# Fitting a minibinder to a helical face of a TIR domain protein

How does a small protein grip a surface that is part greasy and part acidic? The target, a CD-NTase-associated protein 12/Pycsar effector protein TIR domain-containing protein from Bacillota, presents helices on which tryptophan, phenylalanine and aliphatic side chains lie beside carboxylates. A binder has to cover the nonpolar groups while leaving the charges with water or a polar partner.

Target sequence: MNSRELLELEQNPYILLFLDNLYKKRICEYHDLFNSWTNCFIEAGIQVFIVKKEIKDKRDLNPNFIYIDSCDNEVYSDFHIYQKKSIFGKEQIIYKSCFFVIYESKILKEFKRINQLTLEKALFLAIDKKNEKNNKKIKKMIDMNKKL

Starting binder, 70 residues: SDKDFPNFLALAIREFKELAAQGLPLTRRIVERLVREARVNYAELKAAGASDEELARGAKEFTRRFYARL

Co-folded model of the target and the binder:
């Protein structure tokens, strides 16, 4: 999956989480955090997409999230989420966990820290953008009624 | 635990959407205020020892009061 495809996964505002880290404990903590907010995502109608390179047990997946287990190497550069390290003289690419609010093929906001505060801010932005069309429609109807 | 707050907020979002379906504009300010005030109300209910059922009822009552004050 390339970067264009990752920006065009859904018509509504959505969350794209890159869930990789040097420490397996961090991956579990971040995944558990998003899992605890599942009902908020459902009620708000905000889809979560998770990019994770290795999925060891599919029973641990959240059925309400969409998992992407591979993407093109250029994605990590385009989203500014990769880090190169030399280990025993070999170059390795290590990816940082981060997430994005995406709408209309654009990154509205990037979050480099994954915690309850940043997840709430992402939810605020996604809800606001999802209802932006409805808010404009209501305002147009009010303005038309004033002319009558 | 704090894991109950997301469920409280989910119920508030559901109730707010049902009320707002009648045409109230949702702005960033309103959404931010909803979440901030939901956290305060949740904290008060948890401090009072609210059960899961009392939290669910509390989310509806909070949201209806919040909506009425808009």
């Amino acid at each position: 999956m390339n970067s264009r495809e990752l920006l065009e996964l859904e018509q509504n505002p959505y969350i794209l989480l890159f869930l990789d880290n040097l420490y397996k404990k961090r991956i579990c903590e971040y995944h558990d955090l998003f899992n605890s907010w599942t009902n908020c995502f459902i009620e708000a109608g905000i889809q979560v997409f998770i990019v994770k390179k290795e999925i060891k047990d599919k029973r641990d997946l959240n059925p309400n999230f969409i998992y992407i287990d591979s993407c093109d190497n250029e994605v990590y550069s385009d989203f500014h989420i990769y880090q190169k390290k030399s280990i025993f003289g070999k170059e390795q690419i290590i990816y940082k966990s981060c997430f994005f609010v995406i709408y209309e093929s654009k990154i509205l906001k990037e979050f480099k820290r994954i915690n309850q505060l940043t997840l709430e801010k992402a939810l605020f932005l996604a809800i606001d953008k999802k209802n932006e069309k409805n808010n404009k429609k209501i305002k147009k109807m009010i303005d038309m009624n004033k002319k009558l | 635990s704090d894991k109950d707050f997301p469920n409280f907020l989910a119920l508030a979002i559901r109730e707010f959407k049902e009320l707002a379906a009648q045409g109230l504009p949702l702005t960033r300010r309103i959404v931010e205020r909803l979440v901030r005030e939901a956290r305060v109300n949740y904290a008060e209910l948890k401090a009072a020892g609210a059960s899961d059922e009392e939290l669910a009822r509390g989310a509806k009552e909070f949201t209806r009061r919040f909506y009425a004050r808009l």

All structures and binding outcomes here come from computation, not measurement. Each variant is built on and compared with the reference, the best design so far.

## Helix 1, the loop and helix 2

Binder A10, in helix 1, rests against target N39 and C40. Is A10->G an upgrade?

Prediction: No, a large downgrade. Glycine only grazes target N39, C40 and E43, and binder N7 loses its hydrogen bond to target N39. The missing methyl group and glycine's flexibility may loosen the helix in this design.

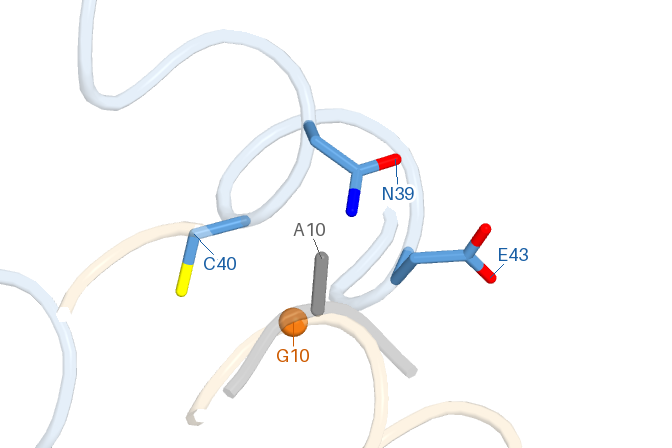
A10->G near target N39, C40 and E43, with the old side chain gray, the new one orange and target residues blue. Dashes in these pictures mark polar contacts in a single prediction; the text counts only contacts that most of the models share.

Binder L26, in a loop, lies against target N131 and hydrogen-bonds through its backbone to N135. Binder E32, in helix 2, leans on target F124. Does the L26->A, E32->Q variant bind better or worse than the reference?

Prediction: Worse; binding drops. A26 scarcely reaches N131 and the N135 bond disappears, while Q32 stays on F124. New contacts from binder I13 to target I127 and binder V35 to target E120 do not compensate. A loosened loop is plausible, but this pair cannot separate the causes.

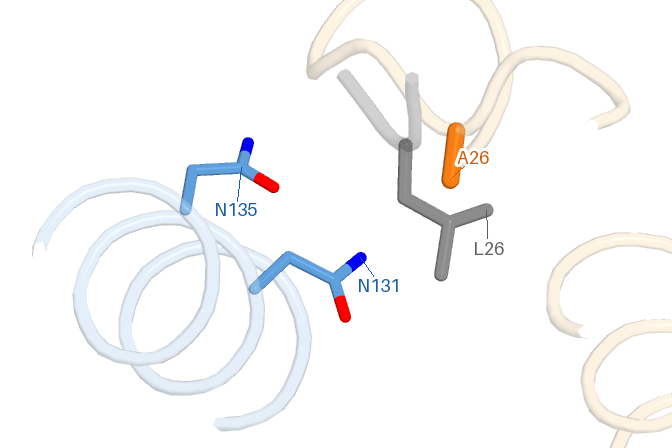
L26->A with target N131 and N135.

At the same two binder positions, does L26->S with E32->V outperform the reference?

Prediction: No, it underperforms. S26 merely brushes target N135, and V32 stays on F124. Binder R28 loses its packing and salt bridge with target D128, though binder K17 gains a salt bridge to target E43 and binder V35 meets target E120. Either substitution could be responsible.

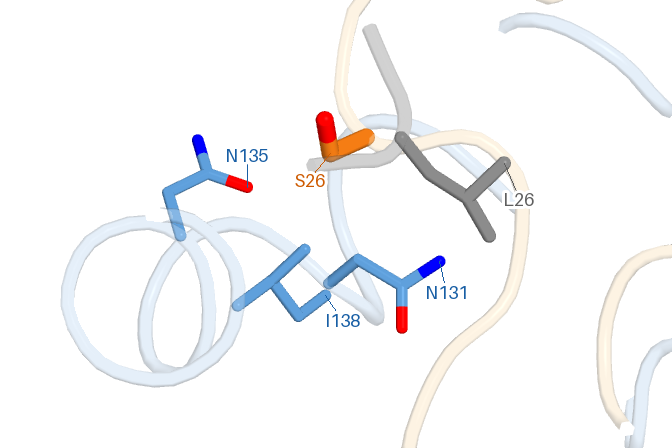
L26->S with target N131, N135 and I138.

## Helix 2 along the F124 face

Binder R28 meets target D128 through packing, a salt bridge and a backbone hydrogen bond. Binder V31 sits on target F124 and I127. Say we introduce R28->G and V31->L: gain, loss or no real change?

Prediction: Gain, and this variant becomes the reference. G28 keeps only the backbone bond, while L31 extends the nonpolar contact to target L123. Binder L26 trades its packing on target N131 for a backbone hydrogen bond to it. Leucine may fill the patch better, but neither substitution can take the credit alone.

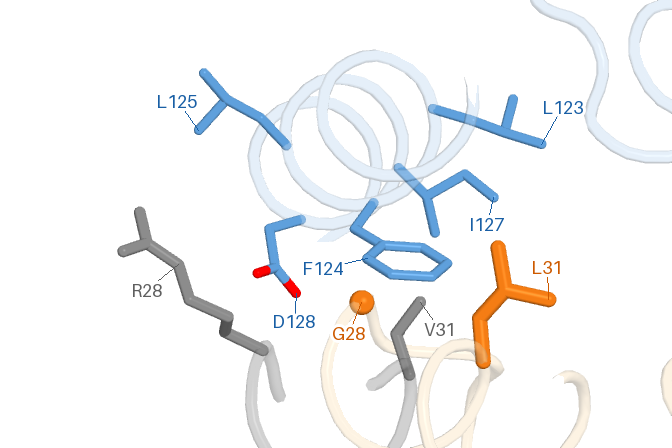
V31->L and R28->G with target L123, F124, I127 and D128.

Binder E32 still leans on target F124. How does binding shift, if at all, with E32->I?

Prediction: It shifts sharply downward. I32 also touches F124, so the contacts do not explain the drop. Isoleucine branches close to the backbone, which may suit this helical position poorly.

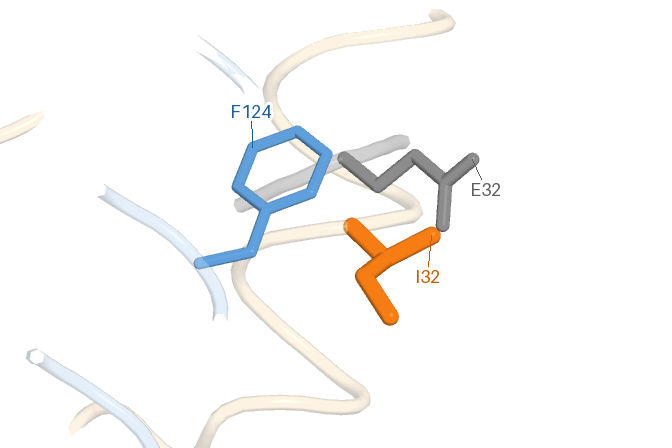
E32->I beside target F124.

Binder G28 offers only its backbone hydrogen bond to target D128. Does G28->A hurt binding?

Prediction: Yes, it hurts. Alanine touches target F124 and D128, but the hydrogen bond is gone. A methyl group is probably a poor replacement for a polar contact with a carboxylate.

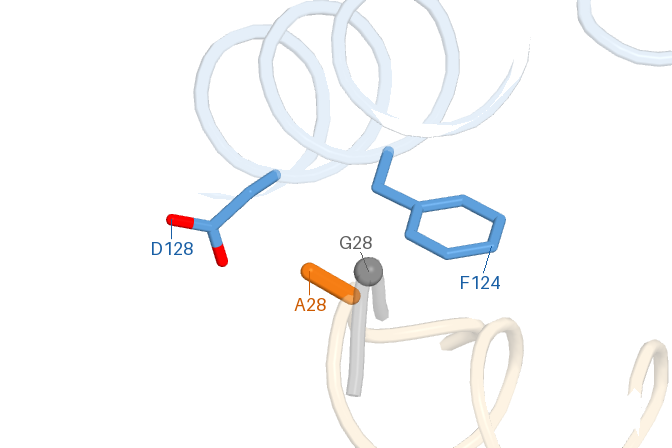
G28->A with target F124 and D128.

Binder V35, in helix 2, also rests on target F124. Is V35->T an upgrade?

Prediction: Yes, an upgrade, and T35 is carried into the reference. Threonine keeps the F124 contact, and binder K17 gains a salt bridge to target E43. Threonine has nearly valine's shape, and its hydroxyl may better suit a spot near target E120, although no new hydrogen bond appears there.

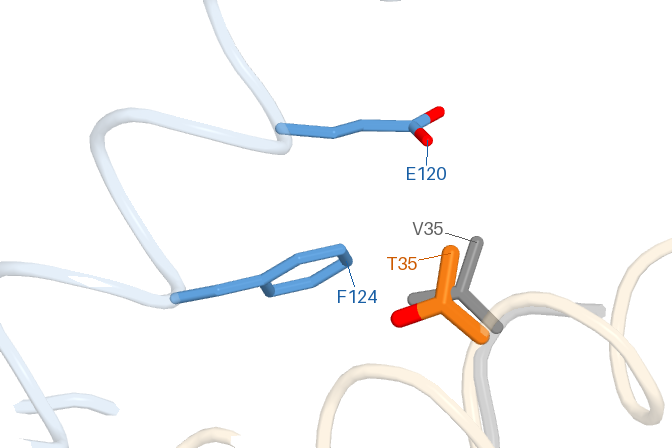
V35->T with target E120 and F124.

## Polar contacts on both helices

Binder A10 sits against target N39 and C40, and binder G28 bonds to target D128. If you are choosing what to order, does A10->G with G28->R bind better or worse than the reference?

Prediction: Neither, it is about the same, so the reference stays. G10 again makes only glancing contact, and the binder's F5 and N7 let go of target W37 and N39, respectively. R28 lies against F124 and D128 and forms a salt bridge to the latter. Binder D2 gains a backbone bond to target Q116, and binder K17 packs against target E43. These additions may offset the glycine, whose earlier cost evidently depends on context.

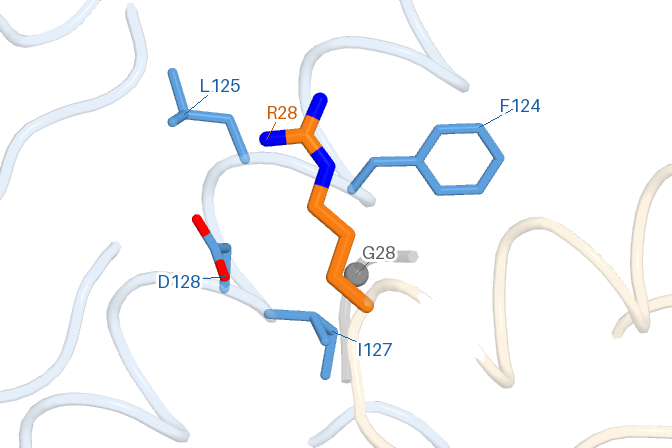
G28->R with target F124, I127 and D128.

In helix 1, binder N7 hydrogen-bonds to target N39, and binder R14 lies along target E43 in a salt bridge. Does N7->T with R14->Y outperform the reference?

Prediction: No, it underperforms by a wide margin. T7 finds no lasting partner, and Y14 touches E43 without a charge to pair with it. Binder K3 and F5 also leave target S36 and W37. Losing both polar links probably unseats the helix, though their separate costs are unknown.

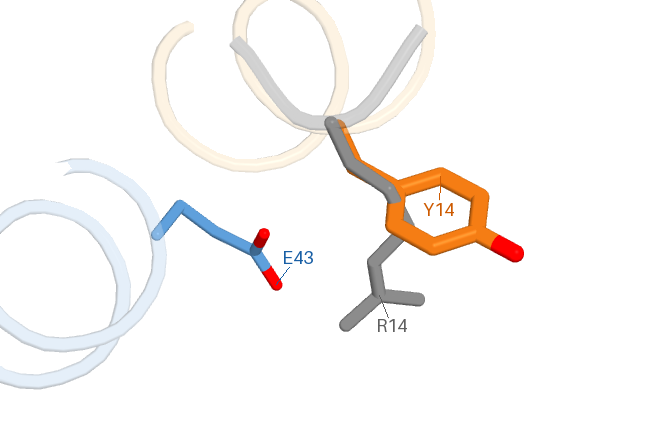
R14->Y beside target E43.

Binder G28 bonds to target D128, and binder R39, further along helix 2, forms a salt bridge with target E120. With G28->A and R39->Y, is there a gain, a loss or no real change?

Prediction: Loss. A28 again touches F124 and D128 without the hydrogen bond, and Y39 has no consistent target contact. Binder K17 loses its salt bridge to target E43, and binder L31 slips off target L123. Since G28->A is unfavorable alone, the cost of replacing R39 remains unclear.

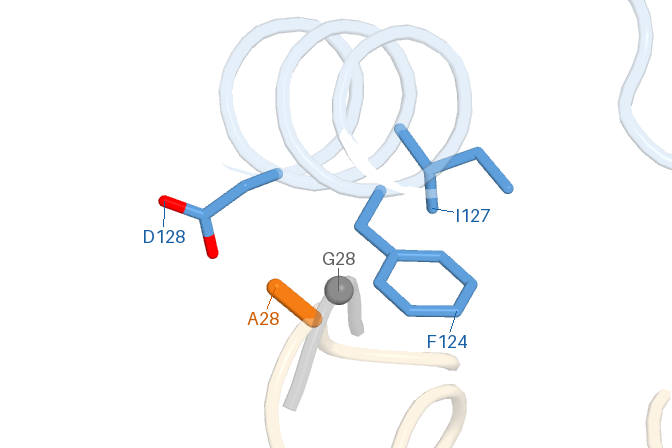
G28->A with target F124, I127 and D128.

Binder K3, near the start of helix 1, touches target S36. Does binding shift with K3->R?

Prediction: It does not shift appreciably, and K3 stays. Arginine keeps the charge but makes no lasting contact, suggesting that the touch on S36 contributes little.

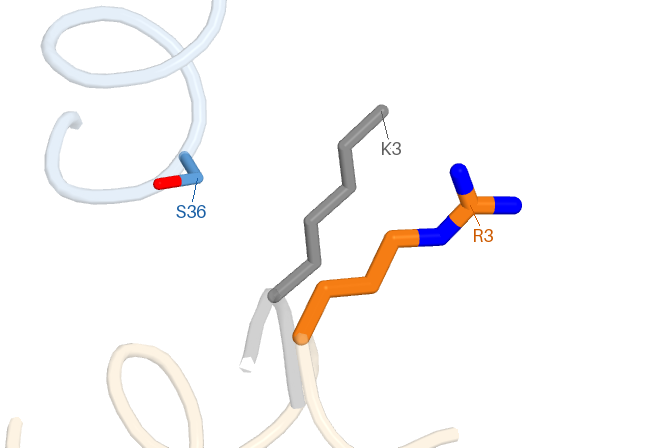
K3->R near target S36.

## Helix 2 and the loops

Binder L31 now nestles against target L123 and F124. Does L31->H hurt binding?

Prediction: Yes, it hurts badly. Histidine contacts L123, F124 and also I127, but its polar ring probably pays to shed water among these nonpolar side chains. Touching more residues need not mean a better fit.

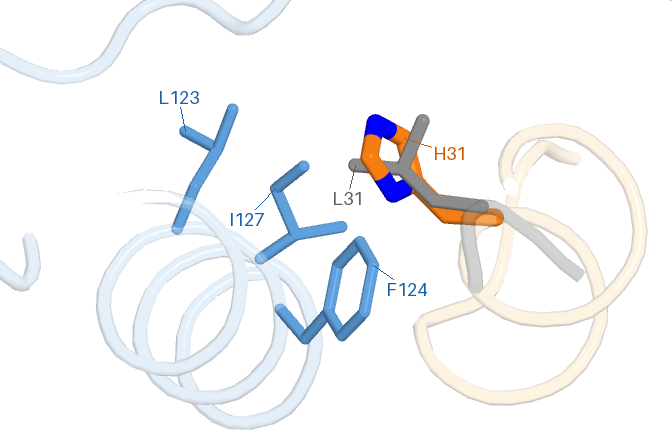
L31->H with target L123, F124 and I127.

Binder S51 lies in a loop, with no regular target contact. Is S51->T an upgrade?

Prediction: No, more of a sidegrade, and S51 stays. Threonine also remains clear of the target, so this conservative substitution likely leaves the interface alone.

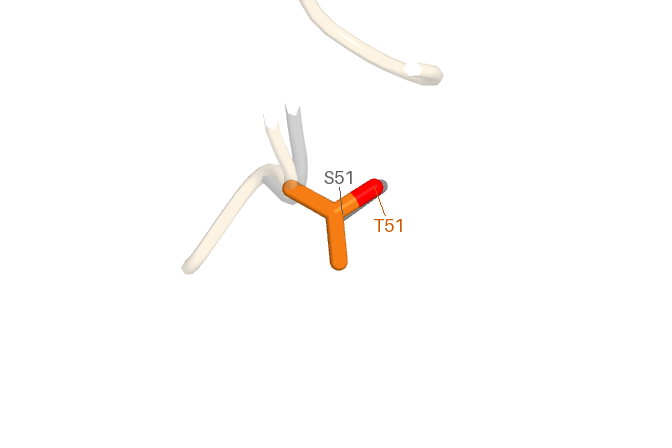
S51->T, with no target residue close enough to draw.

Binder G28 holds target D128 through its backbone. Does the G28->S variant bind better or worse than the reference?

Prediction: Worse; binding drops. Serine touches and hydrogen-bonds to D128, but binder L31 loses target L123. A hydrogen bond is apparently not enough. Small side chains here may disturb how helix 2 sits without supplying arginine's compensating salt bridge.

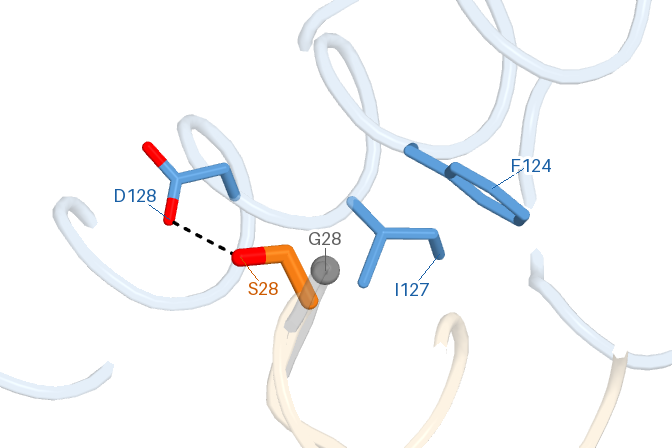
G28->S with target F124, I127 and D128.

Binder E32 leans on target F124. Does E32->Q, by itself, outperform the reference?

Prediction: No, they perform alike, and E32 stays. Glutamine keeps the contact and the shape, so the charge seems dispensable. This points to L26->A as the likelier cause of the earlier paired loss, although the reference has changed since then.

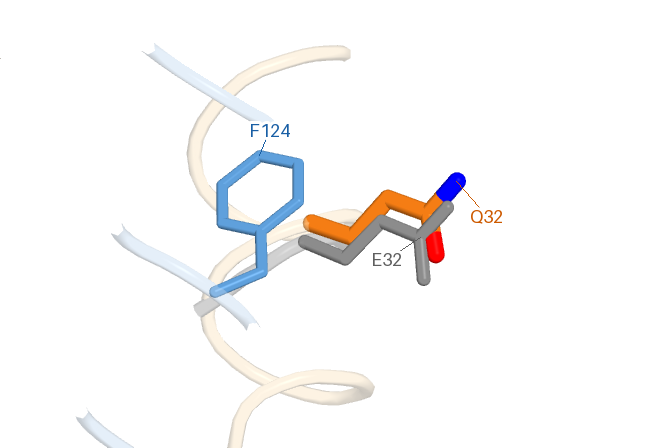
E32->Q beside target F124.

Binder P25, in the loop before helix 2, only skims target N131. Say we introduce P25->I: gain, loss or no real change?

Prediction: Loss. Isoleucine settles against N131, and binder L26 reaches target I127, so the contacts do not account for the result. Proline's rigid ring may help to hold the loop in shape.

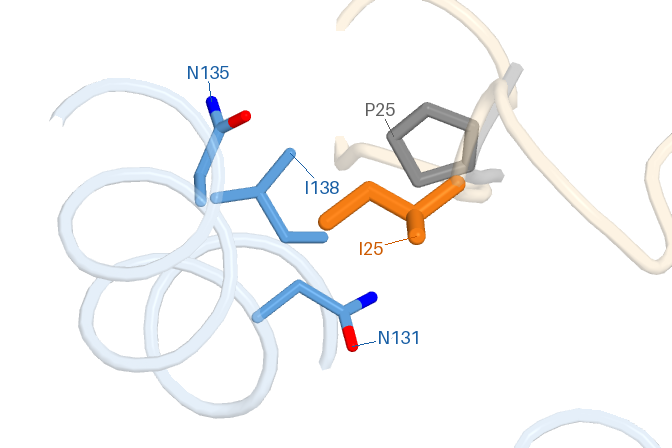
P25->I with target N131, N135 and I138.

## The assembled interface

The best design overall carries R28->G, V31->L and V35->T. It is predicted to bind far better than the starting binder, and its interface is modelled with confidence.

Final binder: SDKDFPNFLALAIREFKELAAQGLPLTGRILERLTREARVNYAELKAAGASDEELARGAKEFTRRFYARL

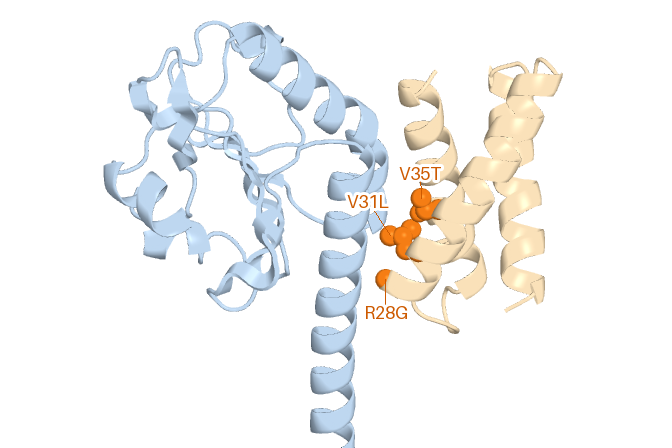
The whole final complex, with the target pale blue, the binder pale orange and side chains that differ from the start as orange spheres.

## What this target wants

On helix 1, the predictions favor keeping binder N7 for target N39 and positively charged R14 for target E43, though these are tested only together. Alanine is a safer choice than glycine at binder position 10. Binder F5, P6, L9 and I13 cover the area around target W37 and C40, and binder K17 pairs with target E43, but none is varied.

On helix 2, the predictions favor a nonpolar side chain such as leucine at binder position 31, against target L123 and F124, with threonine at 35 and long, polar glutamate or glutamine at 32. At 28, facing target D128, glycine beats alanine and serine, while arginine remains plausible. Binder R39 supplies a positive partner for target E120, though its separate value is unknown.

In the loop, the predictions favor retaining binder P25 and probably L26, while positions 3 and 51 tolerate conservative swaps. They argue against histidine at 31, isoleucine and possibly valine at 32, and stripping both polar links from positions 7 and 14.